# Swapping side chains on a minibinder for the arsenate reductase ArsC

The surface covered by this binder centres on an exposed loop and the short helix after it, a largely nonpolar strip with polar and charged side chains around its rim. It belongs to the arsenate reductase ArsC from Nitrospirota, and the starting 63-residue minibinder laid two helices against it.

Target sequence: MKKILFLCASNATRSQMAEGMARKALADRFEVYSAGIQPIAMHPLAVKIMNEIGIDISGQKSKSINDVPWKEMDMIVTLCGTSSKSLPTLPPTIERLHWPVPDPVTMTSHYGFKSSAEGKQIAFKEVRDMLQKRMEEFVQEHK

Starting binder: MEEVIKKYLERALEIVKKKKNYSEAQVDIMMQYALDALDEELSEEDKKYFEEVRKEMLKIANQ

This is the structural model for those sequences.
Amino acid sequence: MKKILFLCASNATRSQMAEGMARKALADRFEVYSAGIQPIAMHPLAVKIMNEIGIDISGQKSKSINDVPWKEMDMIVTLCGTSSKSLPTLPPTIERLHWPVPDPVTMTSHYGFKSSAEGKQIAFKEVRDMLQKRMEEFVQEHK
Amino acid sequence: MEEVIKKYLERALEIVKKKKNYSEAQVDIMMQYALDALDEELSEEDKKYFEEVRKEMLKIANQ
């Protein structure tokens, strides 16, 4: 069984959502991991909006890349520029992929929703849907 | 205050305890994530609780 790691800066939003999606879609083919460069506790809105599509990530934990066996991965997927730039040179046995997805926290501030819970949920749902579409493409590519 | 926010703050404290090297700016980001999930303004009692949690995080992070 192959091993895949989803990496973002904090392991608080995007990589947690990607882990949940991949565990549901790829459990028969991949051992799924997520991590961050500097972990921050998983954002409560990530849990909420993932529940809305029937995926319970509430048991997942934020963790540092240094606490996962990243050298044993078959694939590492970076979800932001910070994680892509922070990743050391990988052994040639590890495939490196980049799925650039906006930070839903920053996206909220950019569009003036920063003080509204409803506006923040919209940004999180948009990022979730971007990840879900990319995940569906990945699943088709790895049947 | 909702139980999901209280549980989030407990998990944030656990992360700070494990790594210990969090800046004040990073602690403020963690506190902001709790606020992002709120539908309304914090009561004065809840503001006091949030500040107590923030202070505890900073105390741990400076050890």

All structures here were computed, and every change in binding is a prediction about a variant's interface, not a measurement. Each variant was built on the best design up to that point, called the working design, and compared with it.

## 1. Tyrosine 22 to threonine

The first swap changed binder tyrosine 22 to threonine. From the loop between the helices, the tyrosine had rested against target Gln38 and hydrogen-bonded to the backbone of Pro39. The variant was a poorer predicted binder and was dropped. Thr22 made no lasting contact, probably because its hydroxyl sits too close to the main chain. New contacts with target Lys48 elsewhere did not make up the loss.

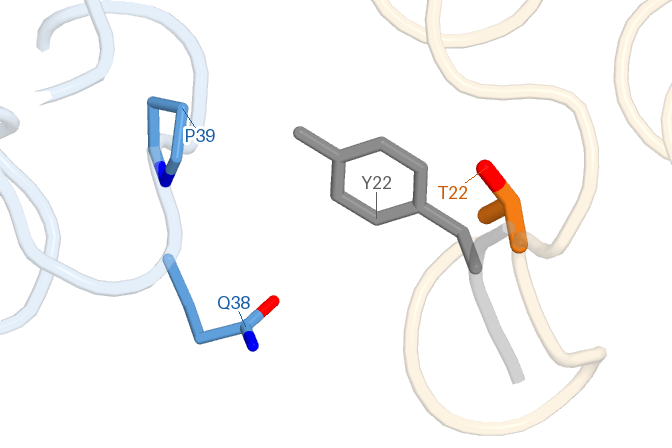
Tyrosine 22 to threonine near target Gln38 and Pro39, with the old side chain gray, the new one orange and target residues blue. Only one of the repeated predictions is pictured each time, with dashes for its possible hydrogen bonds; a bond that most other predictions lack is treated as absent in the text.

## 2. Isoleucine 15 to valine

In the first helix, isoleucine 15, which lay against target Ile40 and Ala41, went to valine. The modelled interface deteriorated, and the starting design stayed. The variant could not be placed reliably on the target. Valine is one carbon smaller, and may have fallen short of this nonpolar patch.

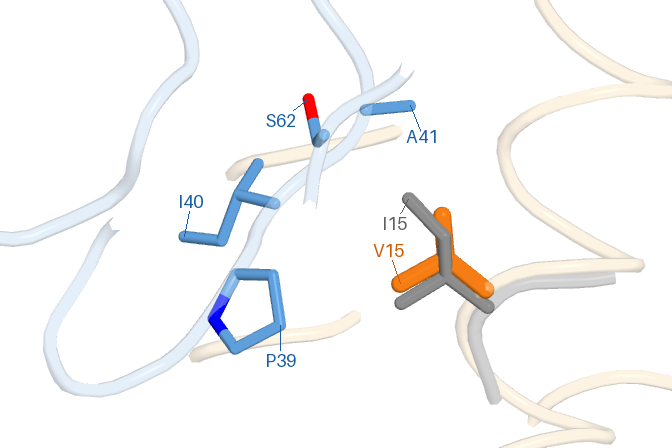
Isoleucine 15 to valine, with target Pro39, Ile40, Ala41 and Ser62.

## 3. Tyrosine 8 to alanine, aspartate 36 to glutamate

This variant paired tyrosine 8 to alanine with aspartate 36 to glutamate. Tyr8 had covered target Ala41, Met42 and Pro44, while Asp36, in the second helix, hydrogen-bonded to target His43 and formed a salt bridge with Lys120. The pair was predicted to destabilize the complex and was discarded. With the pose uncertain, either the missing ring or the longer acid could have been responsible.

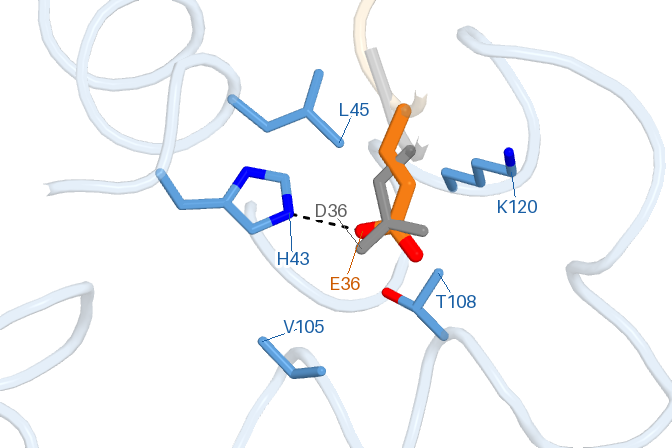
Aspartate 36 to glutamate, with target His43, Leu45, Val105 and Lys120.

## 4. Glutamine 26 to methionine, aspartate 36 to alanine

Glutamine 26, which only grazed target Gln38, went to methionine, and aspartate 36, the partner of target His43 and Lys120, went to alanine. The modelled interaction got much weaker, so neither swap was kept. No dependable pose emerged. Alanine can make neither of the aspartate's polar bonds, which makes it the likelier cause, though the swaps were not separated.

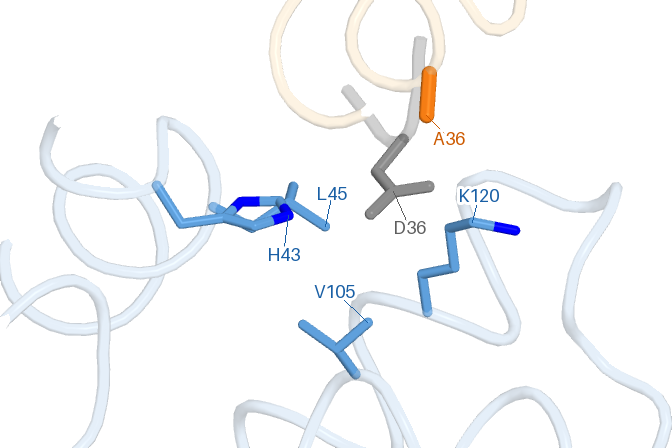
Aspartate 36 to alanine, laid onto the earlier design's pose, with target His43, Leu45, Val105 and Lys120.

## 5. Lysine 18 to arginine, tyrosine 22 to aspartate

Here lysine 18 to arginine accompanied tyrosine 22 to aspartate. The lysine had paired with target Asp67, and the tyrosine had met Gln38 and Pro39. This design was predicted to bind more weakly and was set aside. Neither new residue held on to the target, and binder Ile15 and Met30 lost touch with target Ile40. A short side chain at 22 again seemed unable to span the gap, although the arginine may have contributed.

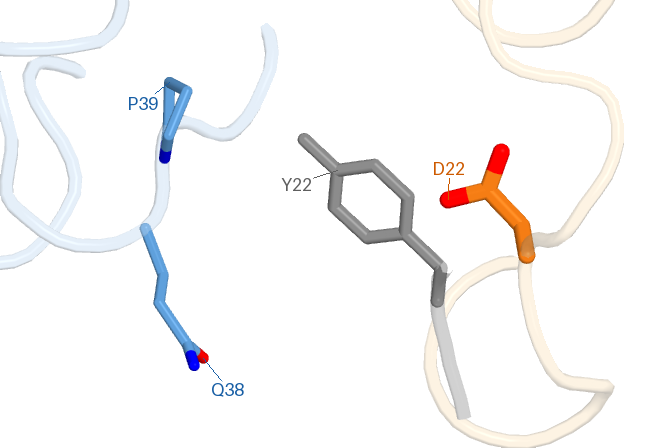
Tyrosine 22 to aspartate, with target Gln38 and Pro39.

## 6. Tyrosine 22 to asparagine, tyrosine 33 to aspartate

Two rings were exchanged, tyrosine 22 to asparagine and tyrosine 33 to aspartate. The first had bordered target Gln38 and Pro39; the second, in the second helix, had nestled against Ile40, His43 and Val105. The result was a far poorer predicted binder and went no further. Its position on the target was unresolved. Besides shortening residue 22, the swaps put a charge against a mostly nonpolar surface, where shedding water would probably be costly.

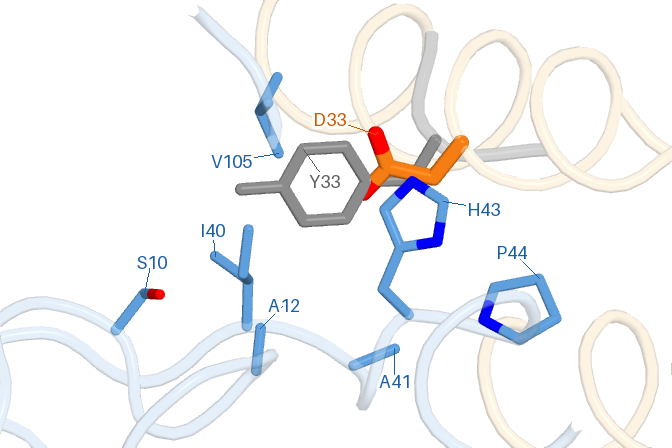
Tyrosine 33 to aspartate, with target residues including Ile40, His43 and Val105.

## 7. Tyrosine 8 to glutamate, isoleucine 15 to threonine

Tyrosine 8 went to glutamate and isoleucine 15 to threonine. Between them, the old residues had covered target Ile40, Ala41, Met42 and Pro44. The modelled interface deteriorated sharply, leaving the working design unchanged. There was no trustworthy pose to inspect, but both swaps made the helix's nonpolar face more polar, a likely mismatch for this strip.

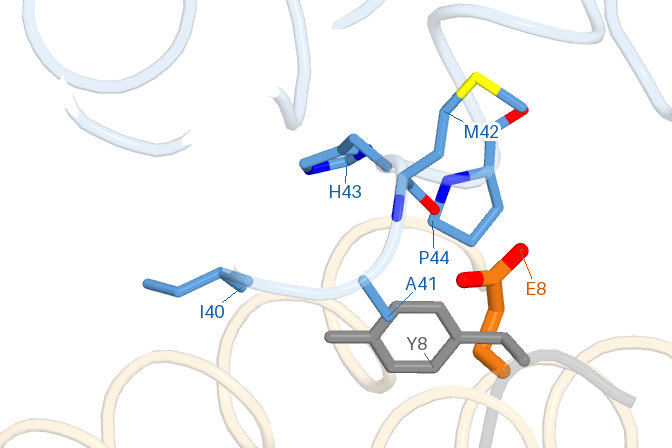
Tyrosine 8 to glutamate, laid onto the earlier design's pose, with target Ile40 through Pro44.

## 8. Aspartate 36 to tyrosine

A lone swap took aspartate 36, bonded to target His43 and Lys120, to tyrosine. It was predicted to destabilize the complex severely and was rejected. The binder found no well-defined placement. Since glutamate and alanine had also appeared in losing variants, this site probably favors both the charge and the short length of aspartate.

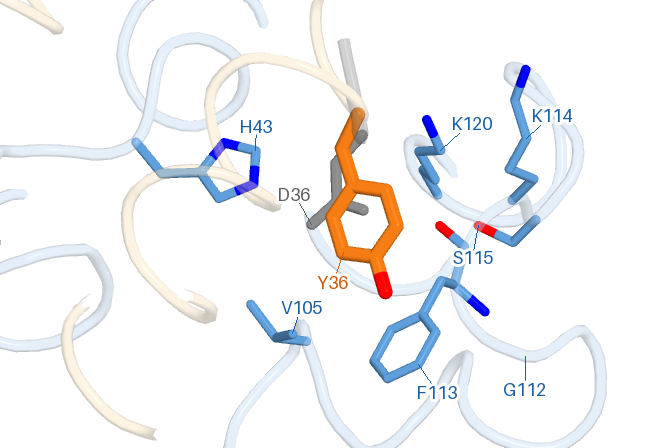
Aspartate 36 to tyrosine, with target residues including His43, Val105, Phe113 and Lys120.

## 9. Isoleucine 15 to leucine

Isoleucine 15, still against target Ile40 and Ala41, went to leucine. The modelled interaction got stronger, and this variant became the working design. Leu15 kept those contacts and added Pro39. Leucine branches farther from the backbone than isoleucine, valine or threonine, which probably helped it reach across the loop, and it also suits a helix better. Elsewhere, binder Glu2 and Ala37 bonded to target Lys48, while Tyr22 and Met30 eased away from target Gln38 and Ile40, respectively.

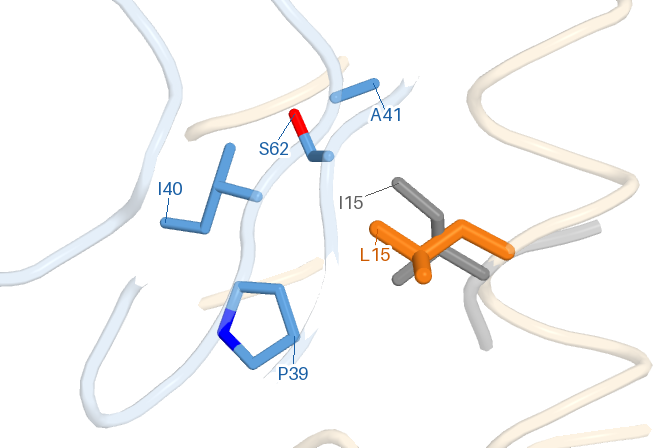
Isoleucine 15 to leucine, with target Pro39, Ile40, Ala41 and Ser62.

## 10. Alanine 12 to asparagine, tyrosine 33 to aspartate

Alanine 12 to asparagine was combined with tyrosine 33 to aspartate. The alanine had just brushed target Ala41, whereas the tyrosine sat against Ile40, His43 and Val105. Predicted binding was much weaker, and the Leu15 design stayed. The pose was unreliable. Asp33 had now featured in two large declines, which pointed to it as the cause without isolating it.

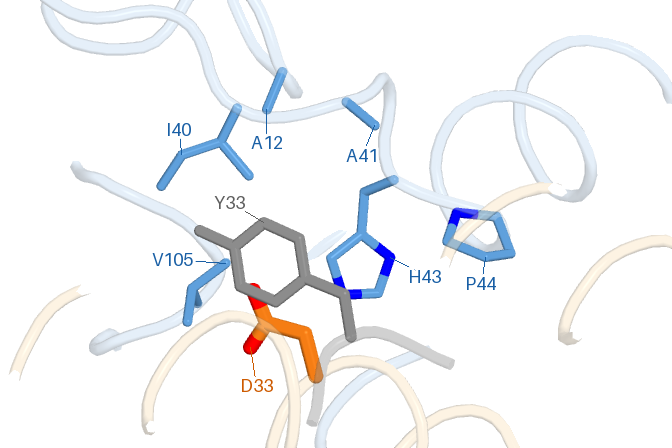
Tyrosine 33 to aspartate, with target residues including Ala12, Ile40, His43 and Val105.

## 11. Methionine 30 to isoleucine, tyrosine 33 to leucine

In the second helix, methionine 30, by now only skimming target Ile40, went to isoleucine. Tyrosine 33, against target Ile40, His43 and Val105, went to leucine. The modelled interface deteriorated greatly, and both swaps were abandoned. No clear pose was found. Being nonpolar may not suffice at 33, where a broad, flat ring could matter, but the branched Ile30 might also have disturbed the fit.

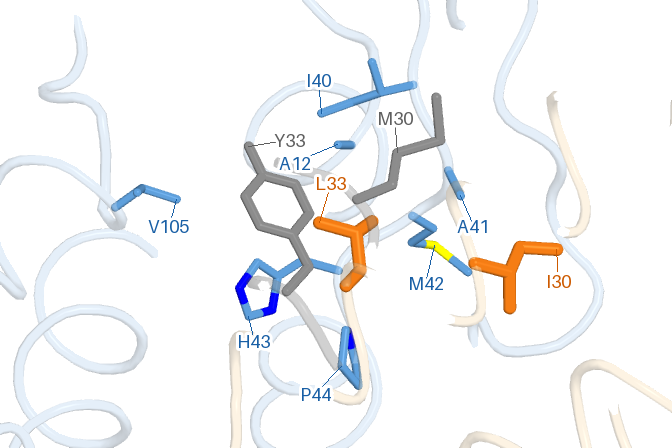
Tyrosine 33 to leucine and methionine 30 to isoleucine, with target residues including Ile40, His43 and Val105.

## 12. Arginine 11 to glutamine, lysine 19 to arginine

The next swaps were arginine 11 to glutamine and lysine 19 to arginine. Arg11 had hydrogen-bonded to the backbone of target Ser58, and Lys19, in the working design, formed a salt bridge with target Asp67. The variant was predicted to bind more tightly, and both swaps were carried forward. Gln11 made only glancing contact with target Ala41, Ser58 and Gln60. Arg19 hydrogen-bonded to Gln38 and lay on Pro39, and binder Met30 settled back onto target Ile40. Fuller coverage of the loop may explain the gain, though neither swap can be credited alone.

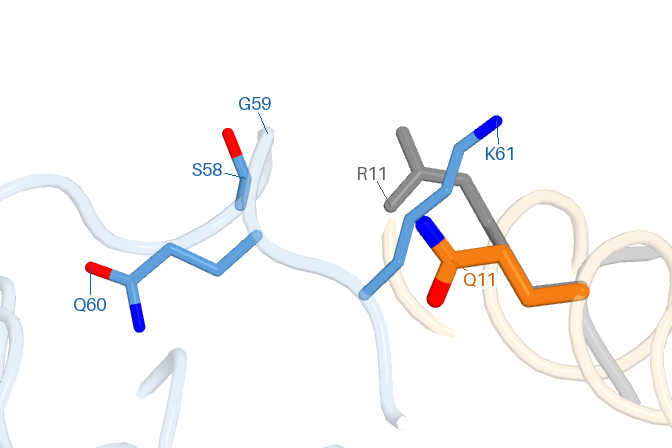
Arginine 11 to glutamine, with target Ser58, Gly59, Gln60 and Lys61.

## 13. Leucine 15 to methionine, glutamine 26 to asparagine

Leucine 15, then touching target Pro39 and Ile40, went to methionine, while glutamine 26, at the fringe of target Gln38, went to asparagine. The modelled interaction was essentially unchanged, and the working design was retained. Met15 also reached target Ala41 and Ser62, and Asn26 remained marginal. Methionine apparently supplied the necessary reach, but its wider contact brought no evident benefit.

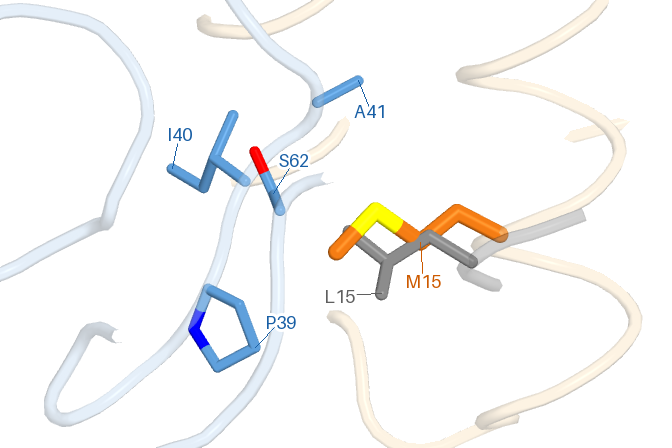
Leucine 15 to methionine, with target Pro39, Ile40, Ala41 and Ser62.

## 14. Aspartate 39 to serine, glutamate 41 to proline

In the loop after the second helix, binder aspartate 39 went to serine and glutamate 41 to proline. The aspartate had formed a salt bridge with target Lys48; the glutamate had no regular partner. Together the swaps were predicted to stabilize the complex, giving a new working design. Ser39 hydrogen-bonded to Lys48, Pro41 stayed clear of the target, and binder Tyr22 came to rest on target Ile40. The contacts do not readily explain the gain, although proline may have stiffened the binder's loop.

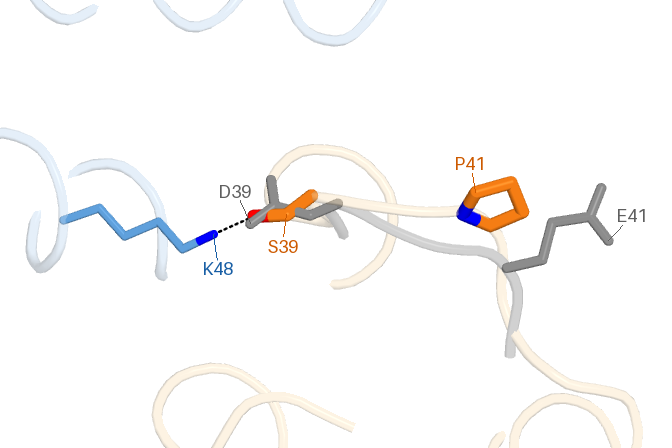
Aspartate 39 to serine and glutamate 41 to proline, with target Lys48.

## 15. Glutamate 2 to phenylalanine, arginine 19 to leucine

Glutamate 2, paired with target Lys48, went to phenylalanine, and arginine 19, lying on target Pro39, went to leucine. This was a poorer predicted binder and was not kept. Leu19 still touched Pro39, but Phe2 found no partner, and binder Val4 left target Val47 and Lys48. Despite new contacts with target Gln38 and Ala41, the start of the first helix seemed to have lost its anchor, though Leu19 could share the responsibility.

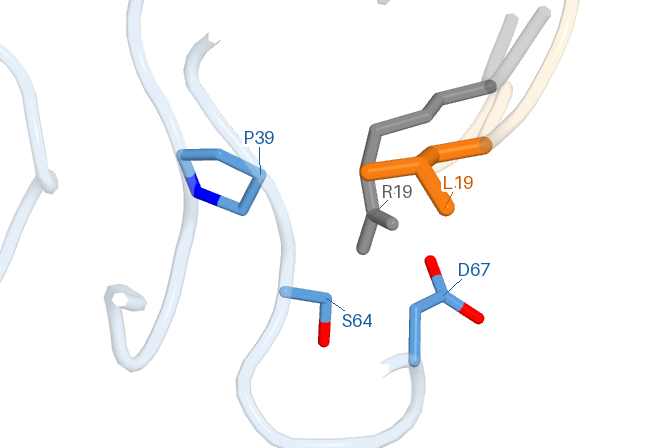
Arginine 19 to leucine, with target Pro39, Ser64 and Asp67.

## 16. Lysine 6 to leucine, alanine 37 to glycine

Lysine 6, which had no steady partner on the target, went to leucine, and alanine 37 went to glycine. The alanine had touched target Pro44 and Leu45 and hydrogen-bonded through its backbone to Lys48. Predicted binding stayed about level, and the working design stood. Leu6 remained off the target, while Gly37 kept only the backbone bond. Binder Ile5 picked up target Pro44, perhaps offsetting the lost methyl group and some packing lost elsewhere.

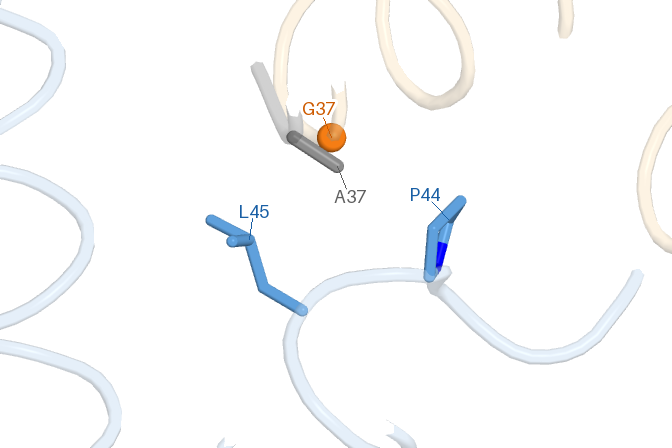
Alanine 37 to glycine, with target Pro44 and Leu45.

## What this target wants from a binder

The best design was variant 14, which carried Gln11, Leu15, Arg19, Ser39 and Pro41. It was a far better predicted binder than the start, with a confidently modelled interface.

Final binder: MEEVIKKYLEQALELVKKRKNYSEAQVDIMMQYALDALSEPLSEEDKKYFEEVRKEMLKIANQ

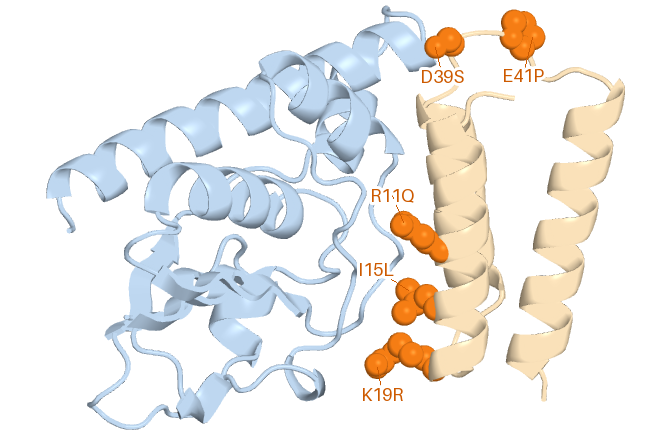
The final complex, with the target pale blue, the binder pale orange and side chains that differ from the start as orange spheres.

The predictions favor nonpolar cover over the target from Pro39 to Pro44. Binder position 15 did best with leucine, with methionine apparently comparable. Tyr22 supplied the reach to the backbone of target Pro39. Tyr8 over target Ala41, Met42 and Pro44, and Tyr33 against Ile40, His43 and Val105, also look worth keeping, although each was only replaced alongside another swap.

Around that strip, the predictions favor well-placed polar groups, above all binder Asp36 beside target His43 and Lys120. Target Lys48 was met by binder Glu2, Ser39 and the backbone of Ala37, while binder Lys7 and Glu14 reached target Ser58 and Lys61, respectively. Gln11 with Arg19, and Ser39 with Pro41, were favored as pairs.

The predictions argue against shortening residues 15 or 22, putting charge on the nonpolar strip, and replacing Asp36 or the rings at 8 and 33. Salt bridges at the rim were more negotiable, since two of the favored variants gave one up.